# Designing a minibinder against a polymer-forming cytoskeletal protein

Let's begin with a methionine. It sits at the end of a strand in our target, a polymer-forming cytoskeletal protein from Gammaproteobacteria, and side chains from two of the binder's helices gather around it. Every structure here is modeled, and every verdict on binding is a prediction drawn from such a model, not a measurement.

The target: MWGKNDKEEEFEVSTKVKESKSVEKNSYLGKTDEQAFIGSTVVIKGEVTAAEDLLVEGSIEGSVHIKNNKLKVGKNGSVSATIEAKTVHVEGRVDGDMDSSELVTIHESGRMTGNIKANRIVLKDGCRFRGHIEMDMDDSKKLSAPAAATTKK

The starting minibinder: SDLNFGLAINFSEIFKKNGGDKKKAIKDLKKQLKEQEKKVPDSQKKEFQKLAKNIIKNFKKKLKKLD

Computed backbone of the complex, before any changes:
Amino acid sequence: MWGKNDKEEEFEVSTKVKESKSVEKNSYLGKTDEQAFIGSTVVIKGEVTAAEDLLVEGSIEGSVHIKNNKLKVGKNGSVSATIEAKTVHVEGRVDGDMDSSELVTIHESGRMTGNIKANRIVLKDGCRFRGHIEMDMDDSKKLSAPAAATTKK
Amino acid sequence: SDLNFGLAINFSEIFKKNGGDKKKAIKDLKKQLKEQEKKVPDSQKKEFQKLAKNIIKNFKKKLKKLD
Repeated sequence: MWGKNDKEEEFEVSTKVKESKSVEKNSYLGKTDEQAFIGSTVVIKGEVTAAEDLLVEGSIEGSVHIKNNKLKVGKNGSVSATIEAKTVHVEGRVDGDMDSSELVTIHESGRMTGNIKANRIVLKDGCRFRGHIEMDMDDSKKLSAPAAATTKK
Repeated sequence: SDLNFGLAINFSEIFKKNGGDKKKAIKDLKKQLKEQEKKVPDSQKKEFQKLAKNIIKNFKKKLKKLD
């Protein structure tokens, strides 16, 4: 009774609605501003991506991706997130893991719980830290060929 | 349970000072952490020692992966 829909391949129902892929400001061209600022009453839950230095005095929960710039968590800041940045300075509170390509500094008022992965780590006298510290994964490149890097500007 | 005194480690400097020699770099890291432990109050030494052992263990692991 149904041999009628014999033709199988009328394929291609292309409801091809292009997905709006939210592209952050892909401008990597350096900062037109000194740094971005998240004020003390701001609460962000989600993924924060920036191509400039970021000062946090509010609350972030989720993840922070700044890759080639500095993250500073000010004394009023509270970040419960996975952090990727070039340099991280903590004066407030961080709970989560950090992956820094250069330097992590936990200042005297800073409180950090979680793991730090960086090439250089400084815990200043008076800070509070609980967690582990590891070396960055690309140490062989940094150590054996200091002049051949493509560090350009 | 929290560390509340200073600690500083520069992994690339440790390798550079020791000419990239893994055994010398591990010894240097241990020496630096032992010297920094001397500044640690007695009430915090247990936490410092725990952190230092972990740093050294992870450092050794990563050196194995390099070679």

The binder has 67 residues, so any residue numbered above 100 is the target's. The binder's opening loop runs along Arg128 to Arg130, and its strand pairs with the backbone of Ile121 and Leu123. Helix 1 meets Asn119, while helix 3 covers Phe129, His132, Ile133 and our methionine, Met135. We compare each mutant with the parent sequence, meaning the best design so far.

## F5N/N10T

Phe5, in the opening loop, only grazes Leu123, Lys124, Asp125 and Cys127, while Asn10, on the strand, rests against Arg120. Predicted affinity rises sharply, and this mutant becomes the parent sequence.

Asn5 and Thr10 keep the same neighbors, so the contacts don't explain the gain. Perhaps the loop benefits from shedding an underused ring, or threonine's preference for strands helps.

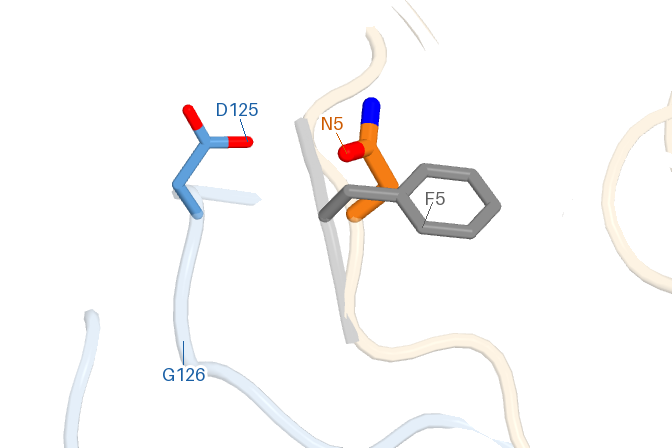
F5N beside Asp125 and Gly126, with the old side chain gray, the new one orange and target residues blue. Dashes in these pictures mark polar contacts in a single prediction; the discussion ignores those that don't recur across predictions.

## N4I/F59I

Asn4 makes a backbone hydrogen bond from the loop to Gly126, and Phe59, in helix 3, leans on Met135. The calculation strongly disfavors the pair.

No reliable pose emerges. Isoleucine branches close to the backbone and may fit poorly at either site, but we can't tell which.

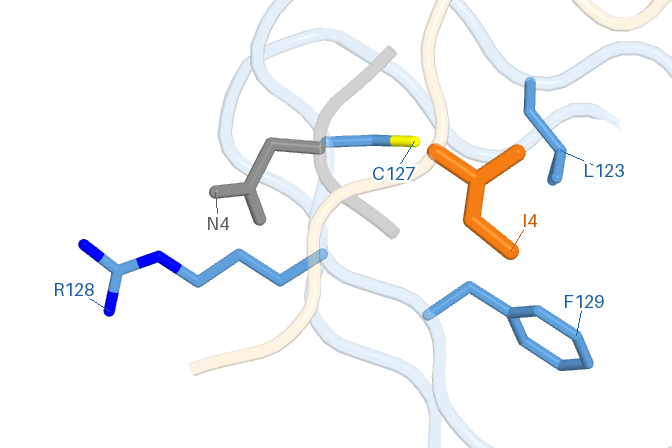
N4I with the target's Leu123, Cys127, Arg128 and Phe129.

## A8D/N54Q

Ala8, on the strand, hardly reaches Ile121 and Val122. Asn54, in helix 3, lies against His132 and hydrogen bonds to it and to the Ile133 backbone. This mutant comes out ahead in the prediction, and we keep both substitutions.

Asp8 forms a salt bridge with Arg120. Gln54 gives up the His132 hydrogen bond but retains its other contacts, and Asn58 gains a bond to the Met135 backbone. Either the charge pairing or a resettled helix could be responsible.

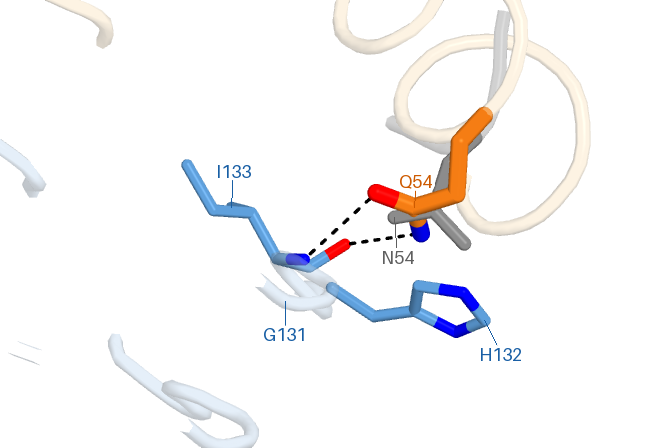
N54Q alongside the target's Gly131, His132 and Ile133.

## I55V/F59L

In helix 3, Ile55 sits against Ile133 and Phe59 against Met135. The mutant scores far below the parent sequence.

Both smaller side chains keep their partners. Gly6 gains a backbone bond to Leu123, and Ile121 touches Leu7 in place of Phe11. Plausibly, the trimmed helix fills this hydrophobic surface less snugly.

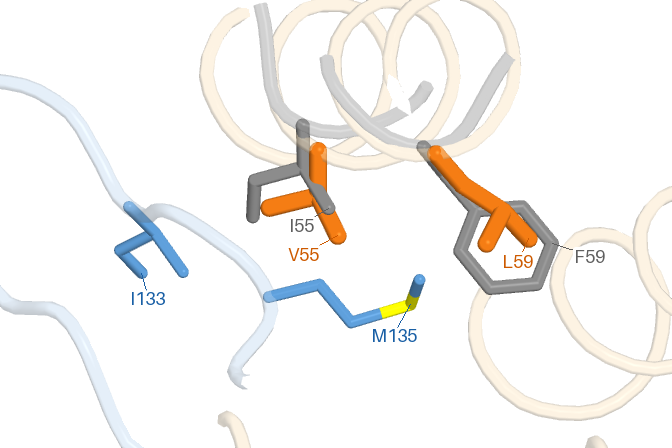
I55V and F59L with the target's Ile133 and Met135.

## N5G/F59M

Asn5 merely brushes Leu123, Lys124 and Asp125, and Phe59 still rests on Met135. These substitutions are expected to help, and both join the parent sequence.

Met59 keeps the Met135 contact, and Phe15 now shares it. On either side of Gly5, Asn4 gains a hydrogen bond to the Cys127 backbone and Gly6 pairs with Leu123. Glycine may let the loop settle, while flexible methionine may mold itself to Met135.

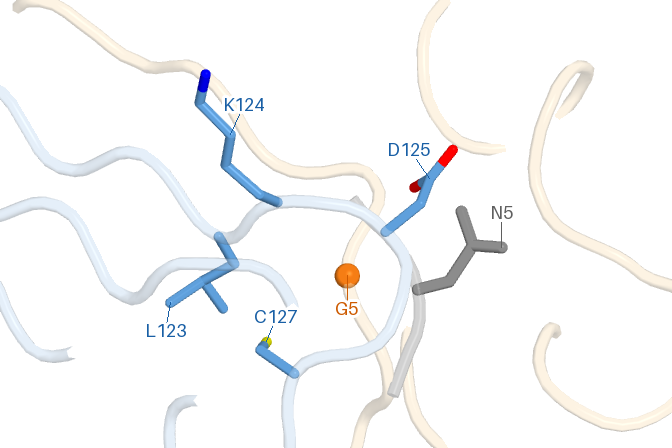
N5G near the target's Leu123, Lys124, Asp125 and Cys127.

## L7N/L63F

Leu7, on the strand, holds Leu123 through both backbone pairing and side-chain packing, and Leu63, in helix 3, touches Met135. Predicted affinity falls steeply.

The model cannot place this binder with confidence. A polar amide probably suits Leu123 poorly, though the larger ring at position 63 could also crowd the interface.

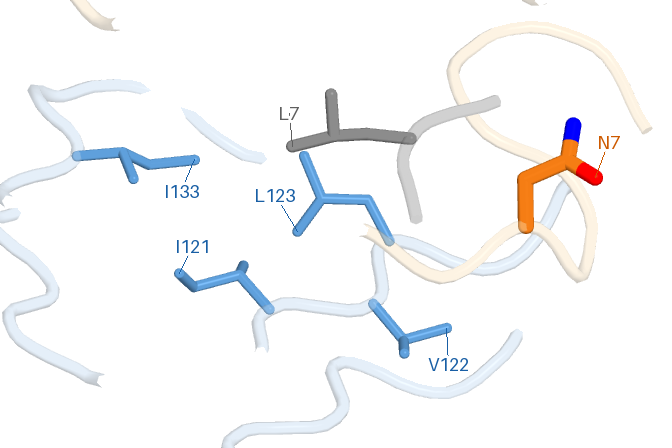
L7N laid onto the parent's pose, with the target's Ile121, Val122, Leu123 and Ile133.

## D2G/D8S

Asp2, in the loop, lies against Arg128 and forms a salt bridge with Arg130, as Asp8 does with Arg120. The prediction is essentially unchanged, so the parent sequence stays.

Gly2 and Ser8 make only glancing contacts. Both salt bridges are gone, which suggests they contribute little, perhaps because water competes for these charges.

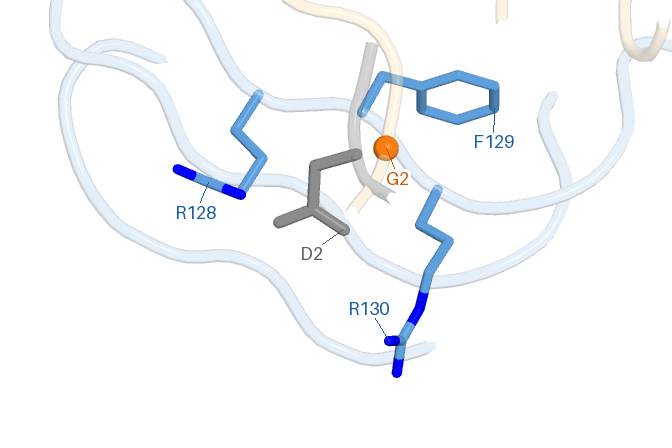
D2G beside the target's Arg128, Phe129 and Arg130.

## D2P/F15Y

Again we replace Asp2, the partner of Arg128 and Arg130, along with Phe15, which reaches Met135 from helix 1. The mutant scores about level with the parent sequence and is not kept.

Pro2 still touches Arg128. Tyr15 shifts to Met137, Lys142 and Ala145, while Lys62 loses its bond to the Met135 backbone. Gains and losses may simply cancel.

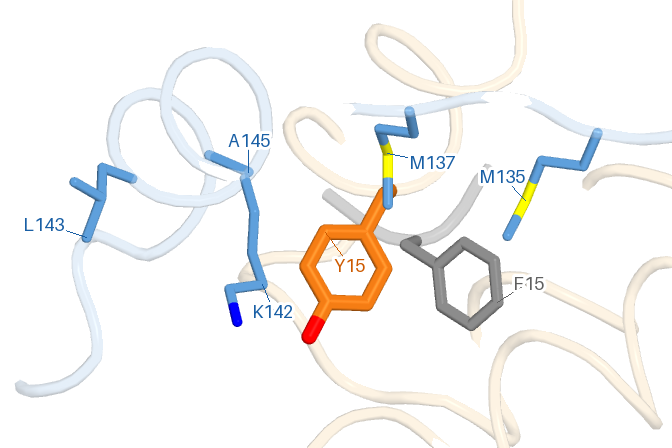
F15Y with the target's Met135, Met137, Lys142, Leu143 and Ala145.

## G5F/D8A

Gly5 skims the turn around Asp125, Asp8 pairs with Arg120, and both now revert to their starting residues. This mutant comes out behind in the prediction.

The salt bridge disappears, as do the bonds from Asn4 to Cys127 and Gly6 to Leu123, while Phe5 adds no real packing. Since losing Asp8 was tolerated earlier, position 5 is the likelier cause.

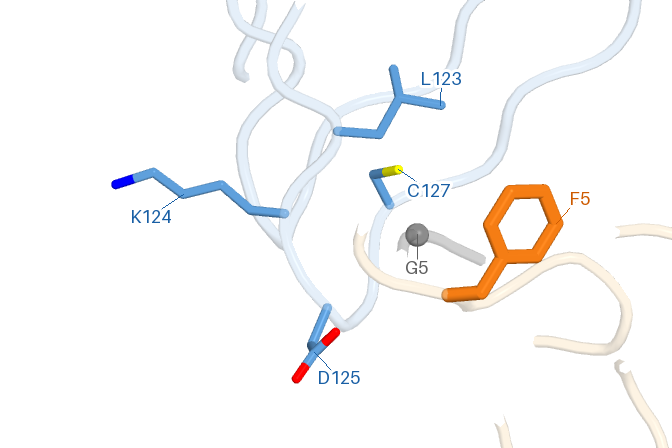
G5F near the target's Leu123, Lys124, Asp125 and Cys127.

## L3W/Q54S

Leu3, in the loop, pairs with the Phe129 backbone. Gln54 lies on His132 and bonds to the Ile133 backbone. Together, the substitutions are expected to hurt.

Trp3 keeps its pairing, but Ser54 bonds only to His132, and Leu51 leaves Ile133. The Asn4 bond to Cys127 and the Gly6 bond to Leu123 also go. Serine may be too short, or tryptophan may disturb the loop.

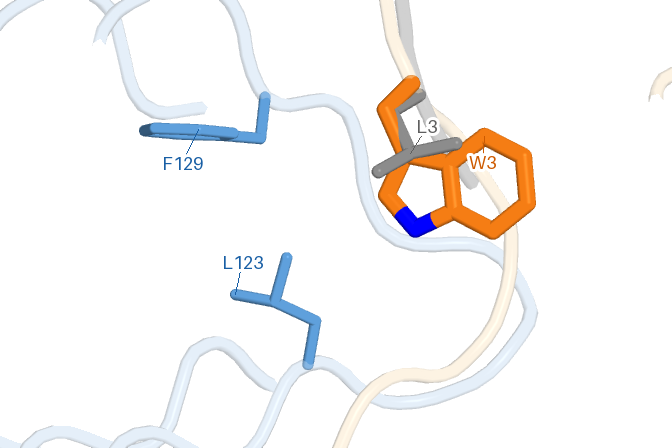
L3W with the target's Leu123 and Phe129.

## G5I/K62I

Gly5 has only light contact around Asp125. Lys62, in helix 3, forms a salt bridge with Glu134, touches Met135 and bonds to its backbone, though it sits near the like-charged Lys117. The calculation puts this mutant far behind.

Ile62 meets Met135 and Met137 but makes no polar contacts. Asn4 again loses Cys127, Gly6 its bond to Leu123, and Phe11 leaves Ile121. The echo of G5F suggests that bulk at position 5 distorts the loop.

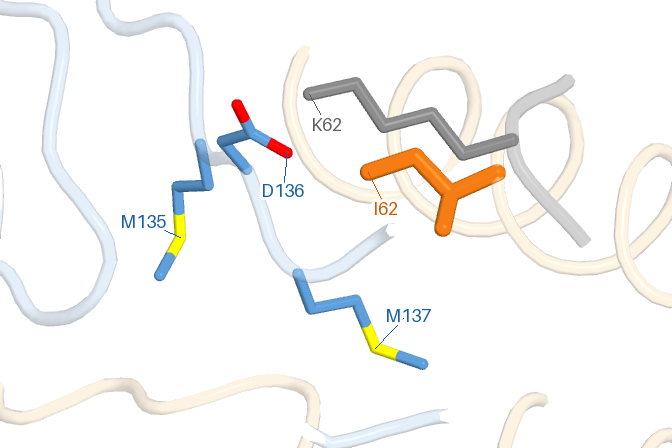
K62I, with the old binder laid onto the new pose, beside the target's Met135, Asp136 and Met137.

## N4L/I55Y

Asn4 bonds to the backbone at Gly126 and Cys127, and Ile55 presses on Ile133. We see a large fall in predicted affinity.

There is no trustworthy pose to inspect. Leucine's side chain cannot hydrogen bond, and tyrosine may be too large beside Ile133, so either could be to blame.

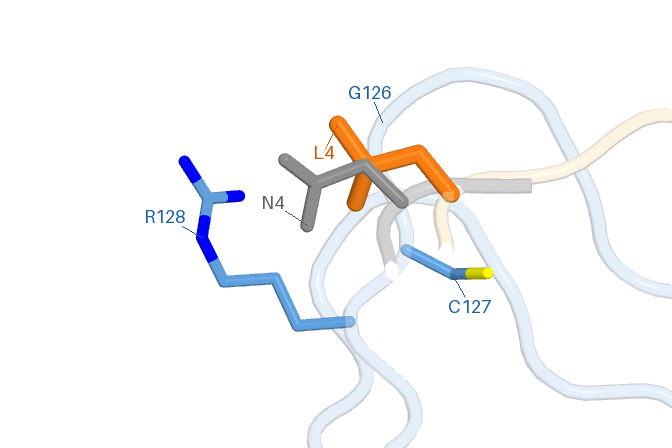
N4L alongside the target's Gly126, Cys127 and Arg128.

## L7F/Q54R

Leu7 lies against Leu123, while Gln54 spans His132 and the Ile133 backbone. This combination is heavily disfavored by the calculation.

Phe7 reaches further, to Ile121 and Ile133, and Leu3 gains Leu123. Yet Phe11 loses Ile121, Phe15 loses Met135 and Leu51 loses Phe129, so the ring may be displacing its neighbors. Arg54 also trades the Ile133 bond for one to His132.

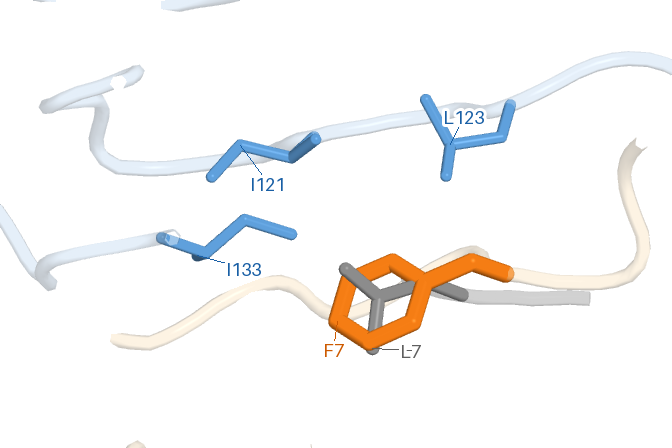
L7F among the target's Ile121, Leu123 and Ile133.

## M59Q/K62P

Met59 and Lys62 both contact Met135, and Lys62 also pairs with Glu134. Predicted affinity holds roughly steady, and the parent sequence stands.

Pro62 has no lasting target contact, and Phe11 and Phe15 lose packing. However, Gln59 bonds to the backbone of Met135 and Met137, and the binder's Lys22 forms salt bridges with Asp136 and Asp138. These polar contacts may offset the losses.

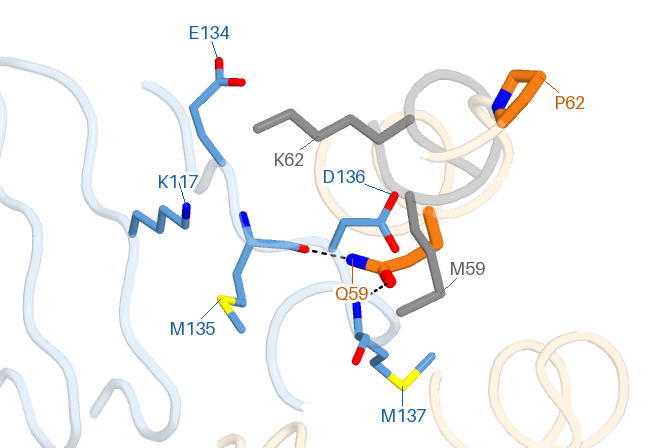
M59Q and K62P with the target's Lys117 and Glu134 through Met137.

## N4F/G6F

Asn4 bonds to Gly126 and Cys127, and Gly6, on the strand, uses its backbone to engage Leu123 and Asp125. The mutant scores below the parent sequence.

Phe4 lies on Arg128, Phe6 scarcely reaches Leu123, and their hydrogen bonds vanish. Lys62 and Leu63 also loosen their hold on Met135. Aromatic packing seems a poor exchange for a close backbone fit.

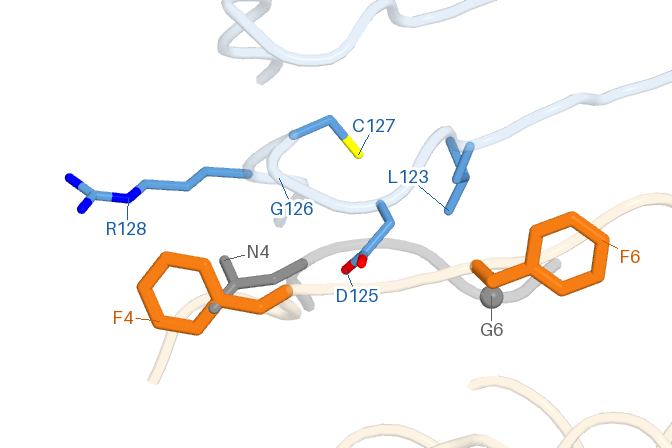
N4F and G6F with the target's Leu123 and Asp125 through Arg128.

## L7Y/Q54M

Leu7 grips Leu123, and Gln54 contacts His132 and the Ile133 backbone. These substitutions are expected to hurt badly.

The model finds no dependable pose. Tyrosine may overfill the space at position 7, and methionine lacks glutamine's hydrogen-bonding amide.

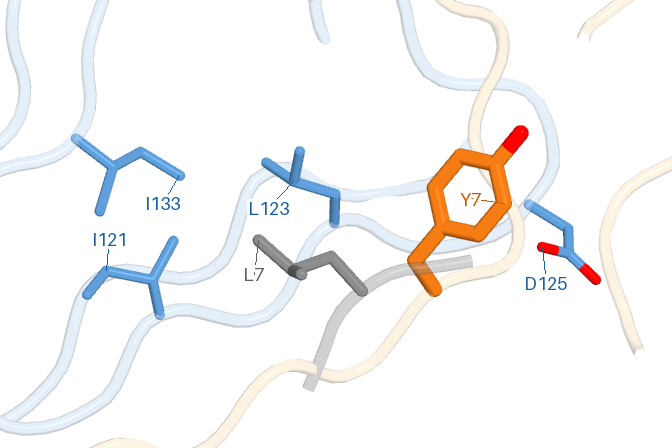
L7Y laid onto the parent's pose, with the target's Ile121, Leu123, Asp125 and Ile133.

## What this target wants

The best design is the parent sequence established by N5G/F59M. Relative to the start it carries F5G/A8D/N10T/N54Q/F59M, with far higher predicted affinity and a confidently modeled interface.

Its sequence: SDLNGGLDITFSEIFKKNGGDKKKAIKDLKKQLKEQEKKVPDSQKKEFQKLAKQIIKNMKKKLKKLD

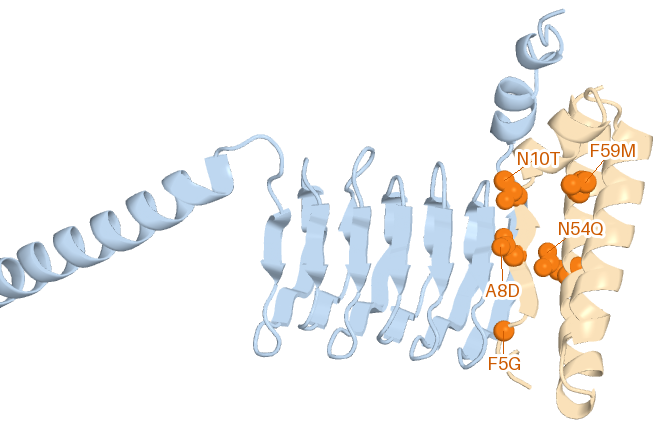
The whole final complex, with the target pale blue, the binder pale orange and side chains that differ from the start as orange spheres.

First, the predictions favor close backbone pairing, running from the binder's Leu3 to Ser12. They prefer asparagine at position 4 and glycine at 5 and 6, where the binder follows the target's turn. Thr10 belongs to a strongly favored pair, although no substitution here is tested alone.

Second, they favor hydrophobic side chains of the right size: Leu7 on Leu123, Phe11 on Ile121, Leu51 and Ile55 on Ile133, and Phe15, Met59 and Leu63 around Met135. Beside these, polar Gln54, Asn58 and Lys62 reach the target's backbone. There is some latitude, since positions 59 and 62 tolerate glutamine and proline together, and the salt bridges from positions 2 and 8 appear dispensable.

What should we avoid? The calculation disfavors every mutant that introduces a bulky hydrophobic residue at positions 4 to 6, replaces Leu7 with an amide or a ring, resizes Ile55 or gives up Gln54.